# Side-chain swaps in a nanobody directed at a bacterial nucleotidyltransferase

The target was a bacterial nucleotidyltransferase, possibly one domain of a larger protein. Its site was mostly helical and mixed hydrophobic with charged side chains.

Target sequence: MSIKEIKDKLAKYFSTRPEIKVGYIFGSKAKGEKNRLSDIDVAILIDEKKATKNLSYRYKAKVLTELMGILRTQKVDLVILNESPLFLCFRVIRDGLILYSKDEIKRIRFEVKIMSRYLDRKFYYDRHVNLSLATIAKEGIL

Starting nanobody (VHH) sequence: DVQLVESGGGLVQPGGSLRLSCAASESIANINLLAWYRQGPGEQRELVAVILSGGPAFYADSVKGRFTISRDNAKNMVYLLMSNLRPEDTAVYYCNRPEHDPWGQGTQVTVSS

Computed backbone of the complex, before any changes:
């Protein structure tokens, strides 16, 4: 399955779920790597009013299973951005491709929040460890 | 894989303005994060400005209020408008996606009286 086919199938799937507001592909597939054995990394931003701890874990399992079926592979990772740590959210914004957006205002607000928090945290760390001011590229190297 | 080529550098006097351009080999419409970096003589490469696909931009403190990053997804272009230039802005300027190799050749900006 080509990267274009993967993107098209994901975008169609996202459009069928009313709670999914934004969908991304990230990781090695988003960077153009052609290794067919690598995972397909998918991230979603969902309606905050429907995000609960109980709904989240059962919901995640259901969406992941549907994605595996649509993509015909078990090598799929799913990230729900609403509950994810700051660095993972930043990595999706940094590396990801936007495949679907139903709510551009929500997407922009989310991405600005993550970028602001990440840059503030990075700037604080660099100042306290007396390192040269690092670029986003340096912080992407873990 | 998208290639990004910088242009528009040159020699400019202090207080002057310059617009840098970055041409992409493929569509940038789905690329969320694009950035300008610079590297002065004997210095490490540093982030100057970042722009998200939706339009929001972020700047290093040293250039806030003087530099403006923009992108034109239809033309596959990223720009850096530099105003009120200072000698310390002298550097090779690079356009890239963070964490993506290779870097382009960059474009030299020299601010000198």
């Amino acid at each position: 399955m080509s990267i274009k086919e993967i993107k098209d199938k994901l975008a169609k799937y996202f459009s069928t779920r009313p709670e999914i507001k934004v969908g991304y592909i990230f990781g090695s597939k988003a960077k153009g790597e052609k290794n067919r054995l690598s995972d397909i990394d998918v991230a979603i931003l969902i309606d905050e009013k429907k995000a609960t701890k109980n709904l989240s874990y059962r919901y995640k399992a259901k969406v992941l299973t549907e994605l595996m079926g649509i993509l015909r592979t078990q090598k799929v990772d799913l990230v729900i951005l609403n509950e994810s740590p700051l660095f993972l959210c930043f990595r999706v914004i940094r590396d990801g491709l936007i495949l679907y957006s139903k709510d551009e205002i929500k997407r922009i607000r989310f991405e600005v929040k993550i970028m602001s928090r990440y840059l503030d945290r990075k700037f604080y760390y660099d100042r306290h460890v007396n390192l040269s001011l690092a670029t986003i590229a340096k912080e992407g190297i873990l | 894989d998208v290639q990004l080529v910088e242009s528009g550098g040159g020699l400019v006097q202090p207080g002057g303005s310059l617009r840098l351009s970055c041409a992409a080999s493929e569509s940038i419409a789905n690329i969320n994060l694009l950035a300008w970096y610079r590297q002065g003589p004997g210095e490490q490469r540093e982030l100057v400005a970042v722009i998200l696909s939706g339009g929001p931009a972020f700047y290093a403190d040293s250039v806030k209020g003087r530099f403006t990053i923009s992108r034109d997804n239809a033309k596959n272009m990223v720009y850096l408008l530099m105003s009120n230039l200072r000698p310390e802005d002298t550097a090779v300027y690079y356009c890239n996606r963070p964490e993506h190799d290779p870097w382009g050749q960059g474009t030299q900006v020299t601010v000198s009286s």

Numbering is sequential along each chain and follows no antibody scheme. The site included target Phe90, Ile93 and Arg94, and a helical stretch from Glu104 to Leu119. All structures and binding changes were computed, and none was checked by experiment. Each trial altered the nanobody's binding loops (CDRs) in the working design, the best found up to that point.

## Glycine 55 to arginine

Per the model, binding fell sharply when CDR2 glycine 55 was swapped to arginine. Gly55 had made no stable contact, and the variant could not be placed reliably on the target. The contacts therefore did not explain the loss, although the loop may have needed glycine's backbone freedom.

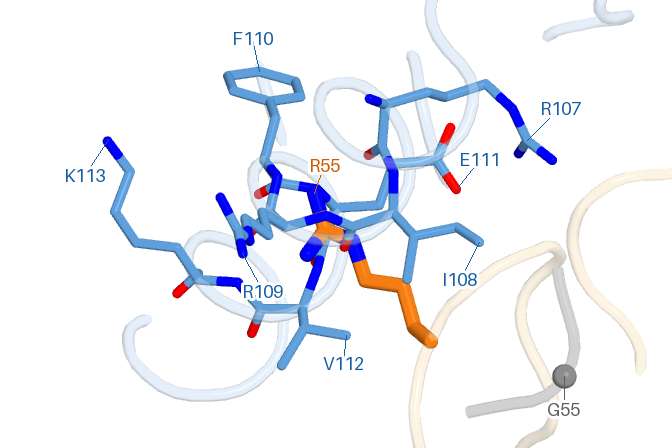
Glycine 55 (gray) to arginine (orange), overlaid on the earlier pose, with target residues Arg107 to Lys113 (blue). In every panel, a dashed line is a polar contact in that particular model; only those that persist from model to model count as bonds in the text.

## Leucine 52 to proline

Swapping CDR2 leucine 52 to proline was expected to weaken binding. Leu52 had rested against target Glu111 and Met115, whereas the variant had no dependable pose. Proline, shorter and conformationally restricted, probably could not reproduce that fit.

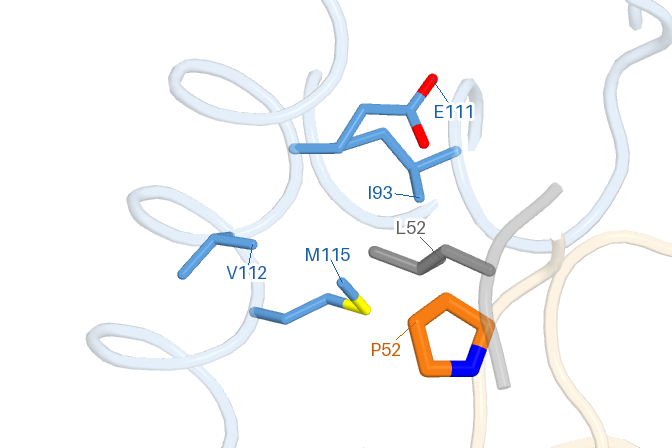
Leucine 52 to proline, with target Ile93, Glu111, Val112 and Met115.

## Arginine 97 to asparagine

Against the working design, arginine 97 to asparagine in CDR3 was predicted to give a much poorer binder. Arg97 had only grazed target Ala30 and Asp95, yet the variant's placement became uncertain. Such slight contacts hardly accounted for the result, and the arginine may have supported the loop itself.

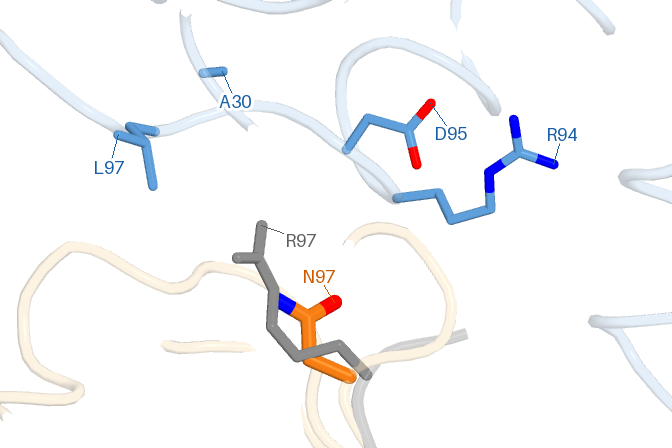
Arginine 97 to asparagine, overlaid on the earlier pose, with target Ala30, Arg94, Asp95 and Leu97.

## Proline 56 to lysine

Modelled binding dropped steeply after proline 56 to lysine in CDR2. The proline ring had lain against target Ile108 and Val112, and no trustworthy arrangement emerged with lysine. A flexible, charged side chain presumably suited this hydrophobic patch poorly.

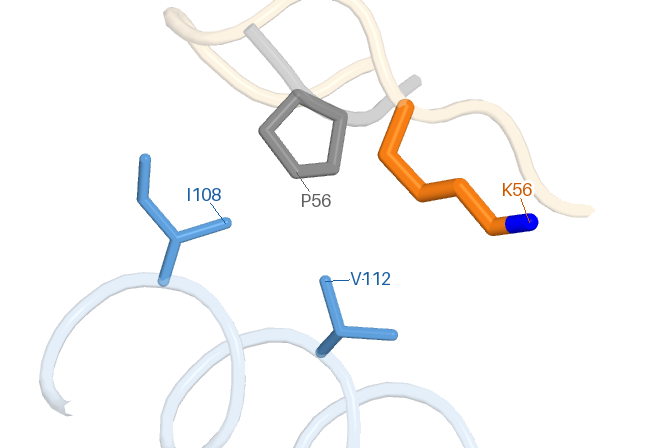
Proline 56 to lysine, with target Ile108 and Val112.

## Leucine 52 to aspartate

With leucine 52 swapped to aspartate, the interaction was expected to weaken greatly, and the pose was left unresolved. The swap would have put a negative charge where leucine had met target Glu111 and Met115, plausibly repelling the former and withdrawing nonpolar cover from the latter.

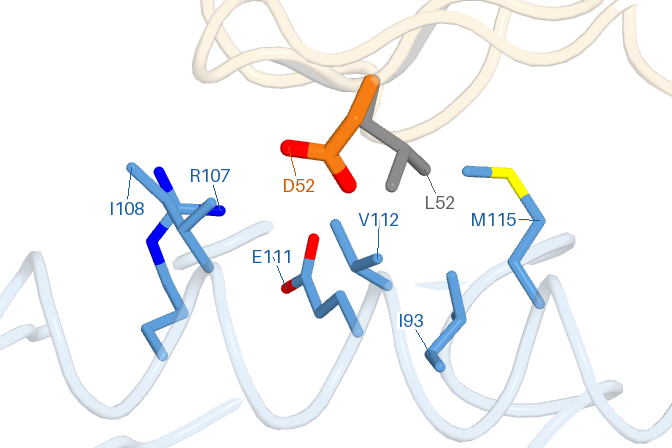
Leucine 52 to aspartate, with target residues including Glu111, Val112 and Met115.

## Asparagine 32 to tryptophan

Asparagine 32 to tryptophan in CDR1 was predicted to leave a far poorer binder. Asn32 had hydrogen-bonded to the target's Ile93 backbone and to Glu111, and had touched Ile98. The variant could not be positioned with confidence, perhaps because the indole was too large for this space.

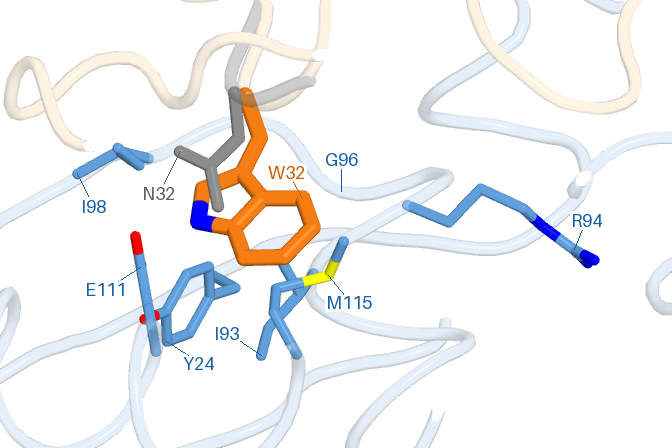
Asparagine 32 to tryptophan, overlaid on the earlier pose, with target residues including Ile93, Ile98 and Glu111.

## Valine 50 to tyrosine, glycine 54 to phenylalanine and glutamate 99 to methionine

This trial combined valine 50 to tyrosine and glycine 54 to phenylalanine in CDR2 with glutamate 99 to methionine in CDR3, and computed binding moved far downward. Val50 had brushed target Met115, Gly54 had skirted Arg107 and Ile108, and Glu99 had leaned on Arg94. The new rings may have crowded the helix, but no reliable pose was obtained and no single swap could be blamed. The starting sequence remained the working design.

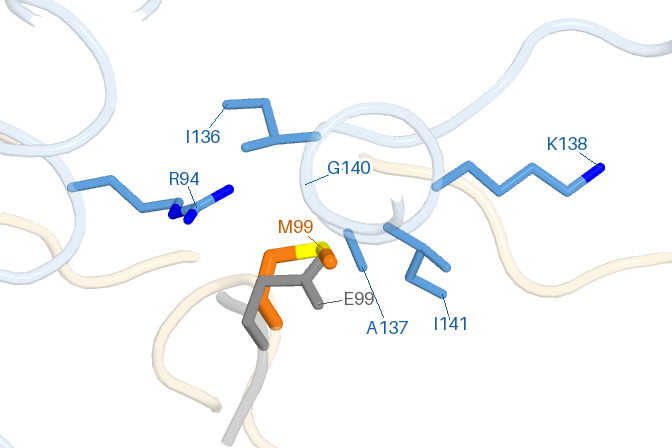
Glutamate 99 to methionine, overlaid on the earlier pose, with target residues including Arg94, Ile136 and Ile141.

## Asparagine 32 to valine, glycine 54 to threonine and glutamate 99 to leucine

When asparagine 32 to valine, glycine 54 to threonine and glutamate 99 to leucine were applied together, binding was expected to strengthen. Val32 exchanged asparagine's hydrogen bonds for contacts with target Tyr24, Ile93, Gly96, Leu97 and Ile98, and a main-chain hydrogen bond with Gly96. Thr54 settled against target Ile108, while Leu99 kept the contact with Arg94.

Elsewhere, binder Ile31 reached target Leu97, Leu52 reached Val112, and Arg97 hydrogen-bonded to the target's Ala30 backbone. Added nonpolar contact may have helped, though the credit could not be divided. All three swaps entered the working design.

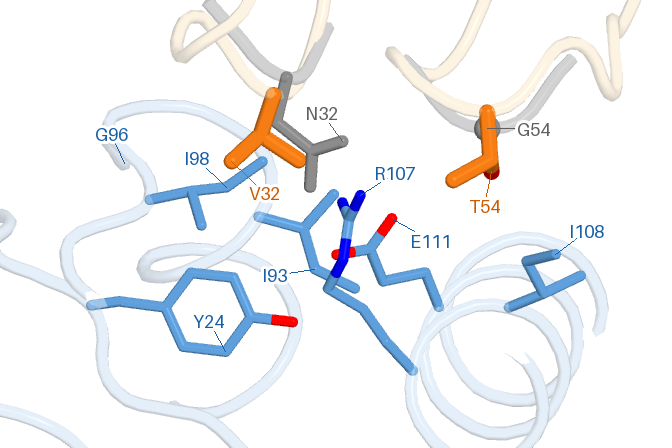
Asparagine 32 to valine and glycine 54 to threonine, with target residues including Tyr24, Ile93, Gly96 and Ile108.

## Phenylalanine 58 to isoleucine

Against the new working design, phenylalanine 58 to isoleucine in CDR2 was predicted to give a much weaker binder. The ring had spanned target Val112, Met115, Ser116 and Leu119, and the variant found no convincing placement. Hydrophobicity alone was apparently insufficient on this broad helical face.

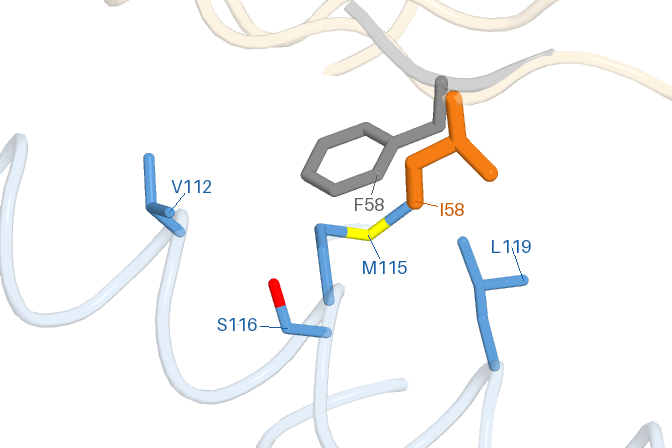
Phenylalanine 58 to isoleucine, overlaid on the earlier pose, with target Val112, Met115, Ser116 and Leu119.

## Phenylalanine 58 to alanine

Per the model, phenylalanine 58 to alanine also lowered binding severely, leaving the pose uncertain. A methyl group could scarcely cover the same surface, and both swaps pointed to a need for the ring's size and flatness.

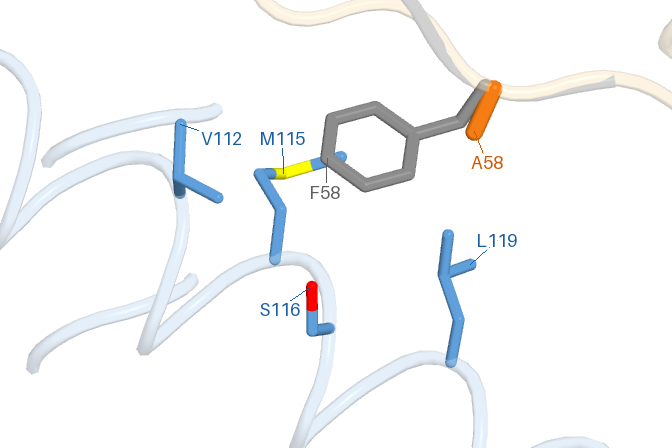
Phenylalanine 58 to alanine, overlaid on the earlier pose, with target Val112, Met115, Ser116 and Leu119.

## Leucine 33 to tryptophan

Swapping CDR1 leucine 33 to tryptophan was expected to weaken binding greatly. Trp33 retained leucine's contacts with target Arg94 and Met115 and added Phe90, but the nanobody shifted. Although binder Asn30 gained target Lys7, Val32 no longer lay against Gly96, and Leu52 lost Val112 and Met115. The larger ring seemed to displace its neighbours from the target.

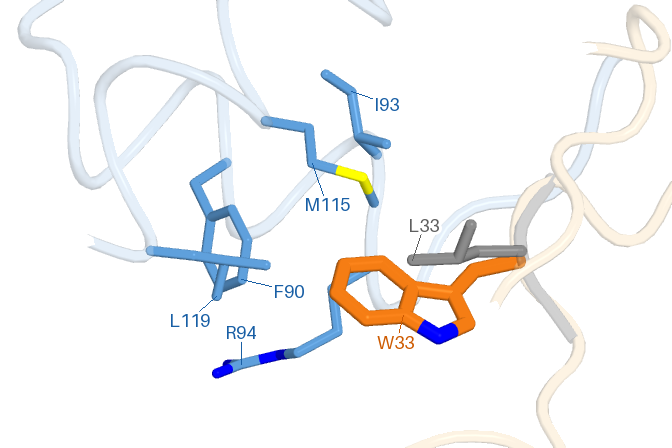
Leucine 33 to tryptophan, with the earlier binder overlaid on the new pose near target Phe90, Arg94 and Met115.

## Proline 98 to phenylalanine

Proline 98 to phenylalanine in CDR3 was predicted to give a better binder, and was carried forward. Whereas proline had touched target Arg94, Phe98 lay against Phe90, Met115 and Tyr118, a largely nonpolar cluster likely to suit an aromatic ring. In CDR1, Asn30 gained contact with target Leu97 and Ile98, hydrogen-bonding to the latter's backbone, while Ile31 left Leu97 and Val32 left Gly96.

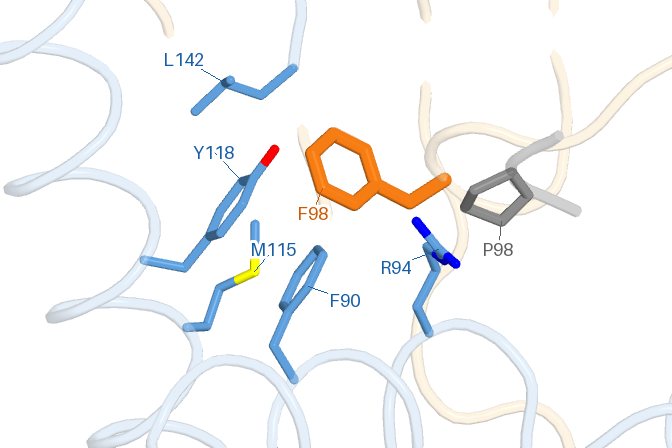
Proline 98 to phenylalanine, with target residues including Phe90, Arg94, Met115 and Tyr118.

## Leucine 52 to phenylalanine

After leucine 52 to phenylalanine, modelled binding fell far below that of the working design. The ring kept target Glu111 and Val112 and added Met115, but binder Phe58 lost Leu119 and Phe98 lost Tyr118. As at position 33, extra bulk appeared to gain a local contact at the expense of others.

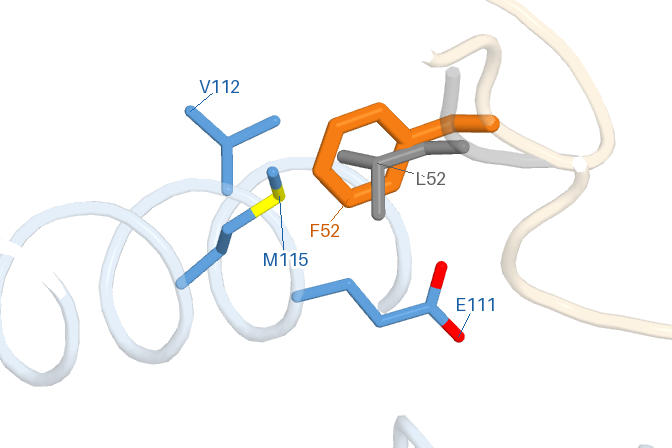
Leucine 52 to phenylalanine, with target Glu111, Val112 and Met115.

## Valine 32 to asparagine

Returning valine 32 to asparagine was expected to strengthen binding, and the swap was kept. Valine's contacts with target Ile93, Ile98 and Glu111 gave way to hydrogen bonds with the Ile93 backbone and Glu111. The pose shifted, bringing binder Leu99 onto target Tyr118 and parting Asn30 from Ile98. A small amide probably matched these polar groups better. The earlier combined gain may thus have come from position 54 or 99, although Phe98 had since changed the context.

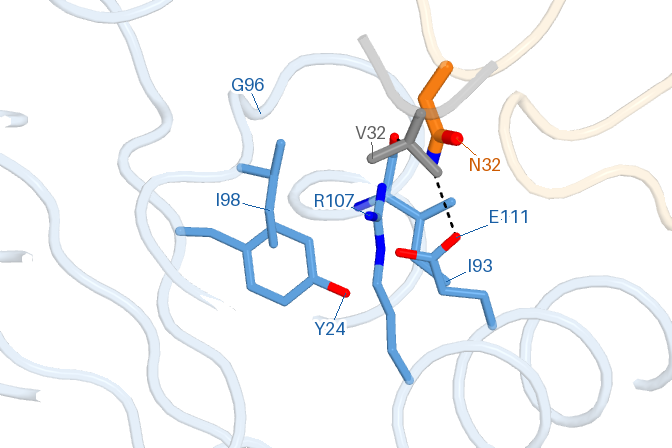
Valine 32 to asparagine, with target residues including Ile93, Ile98 and Glu111.

## Leucine 99 to glycine

Leucine 99 to glycine was predicted to leave a poorer binder than the working design. Leu99 had covered target Phe90 and Tyr118, whereas glycine held no lasting contact. Binder Phe98 gained target Arg94, but Val50 lost Met115 and Leu52 lost Val112. Uncovering the aromatic patch was a likely cause, and leucine was retained.

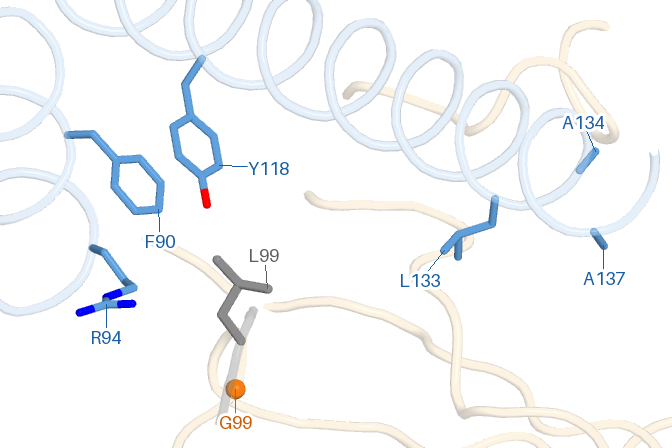
Leucine 99 to glycine, with target residues including Phe90, Arg94 and Tyr118.

## The design with threonine 54, phenylalanine 98 and leucine 99

The best design carried glycine 54 to threonine, proline 98 to phenylalanine and glutamate 99 to leucine. It was predicted to bind far better than the starting nanobody, with a confidently modelled interface.

Final sequence: DVQLVESGGGLVQPGGSLRLSCAASESIANINLLAWYRQGPGEQRELVAVILSTGPAFYADSVKGRFTISRDNAKNMVYLLMSNLRPEDTAVYYCNRFLHDPWGQGTQVTVSS

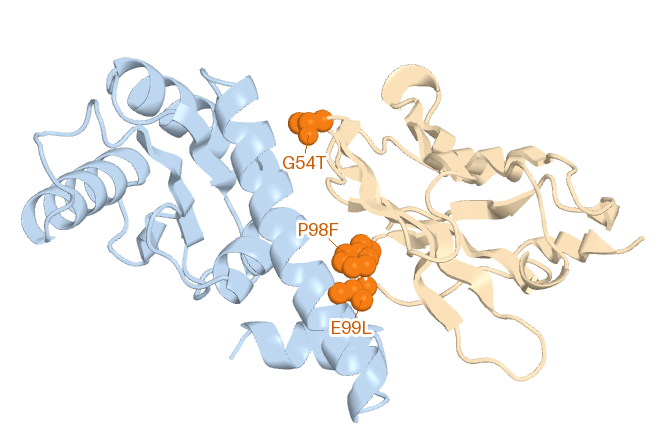
The final complex, with the target in pale blue, the binder in pale orange and side chains differing from the start as orange spheres.

The predictions favoured a closely fitted hydrophobic surface around target Met115, formed by leucines at binder positions 33 and 52 and aromatic rings at 58 and 98, with Leu99 extending it over target Phe90 and Tyr118. At position 32 they preferred asparagine, hydrogen-bonded to the target's Ile93 backbone and Glu111. Compact Pro56 and Thr54 met target Val112 and Ile108, although threonine was never tested alone. The predictions argued against large rings at 32, 33 and 52, proline or aspartate at 52, long basic side chains at 55 and 56, and smaller replacements for Phe58, Arg97 or Leu99.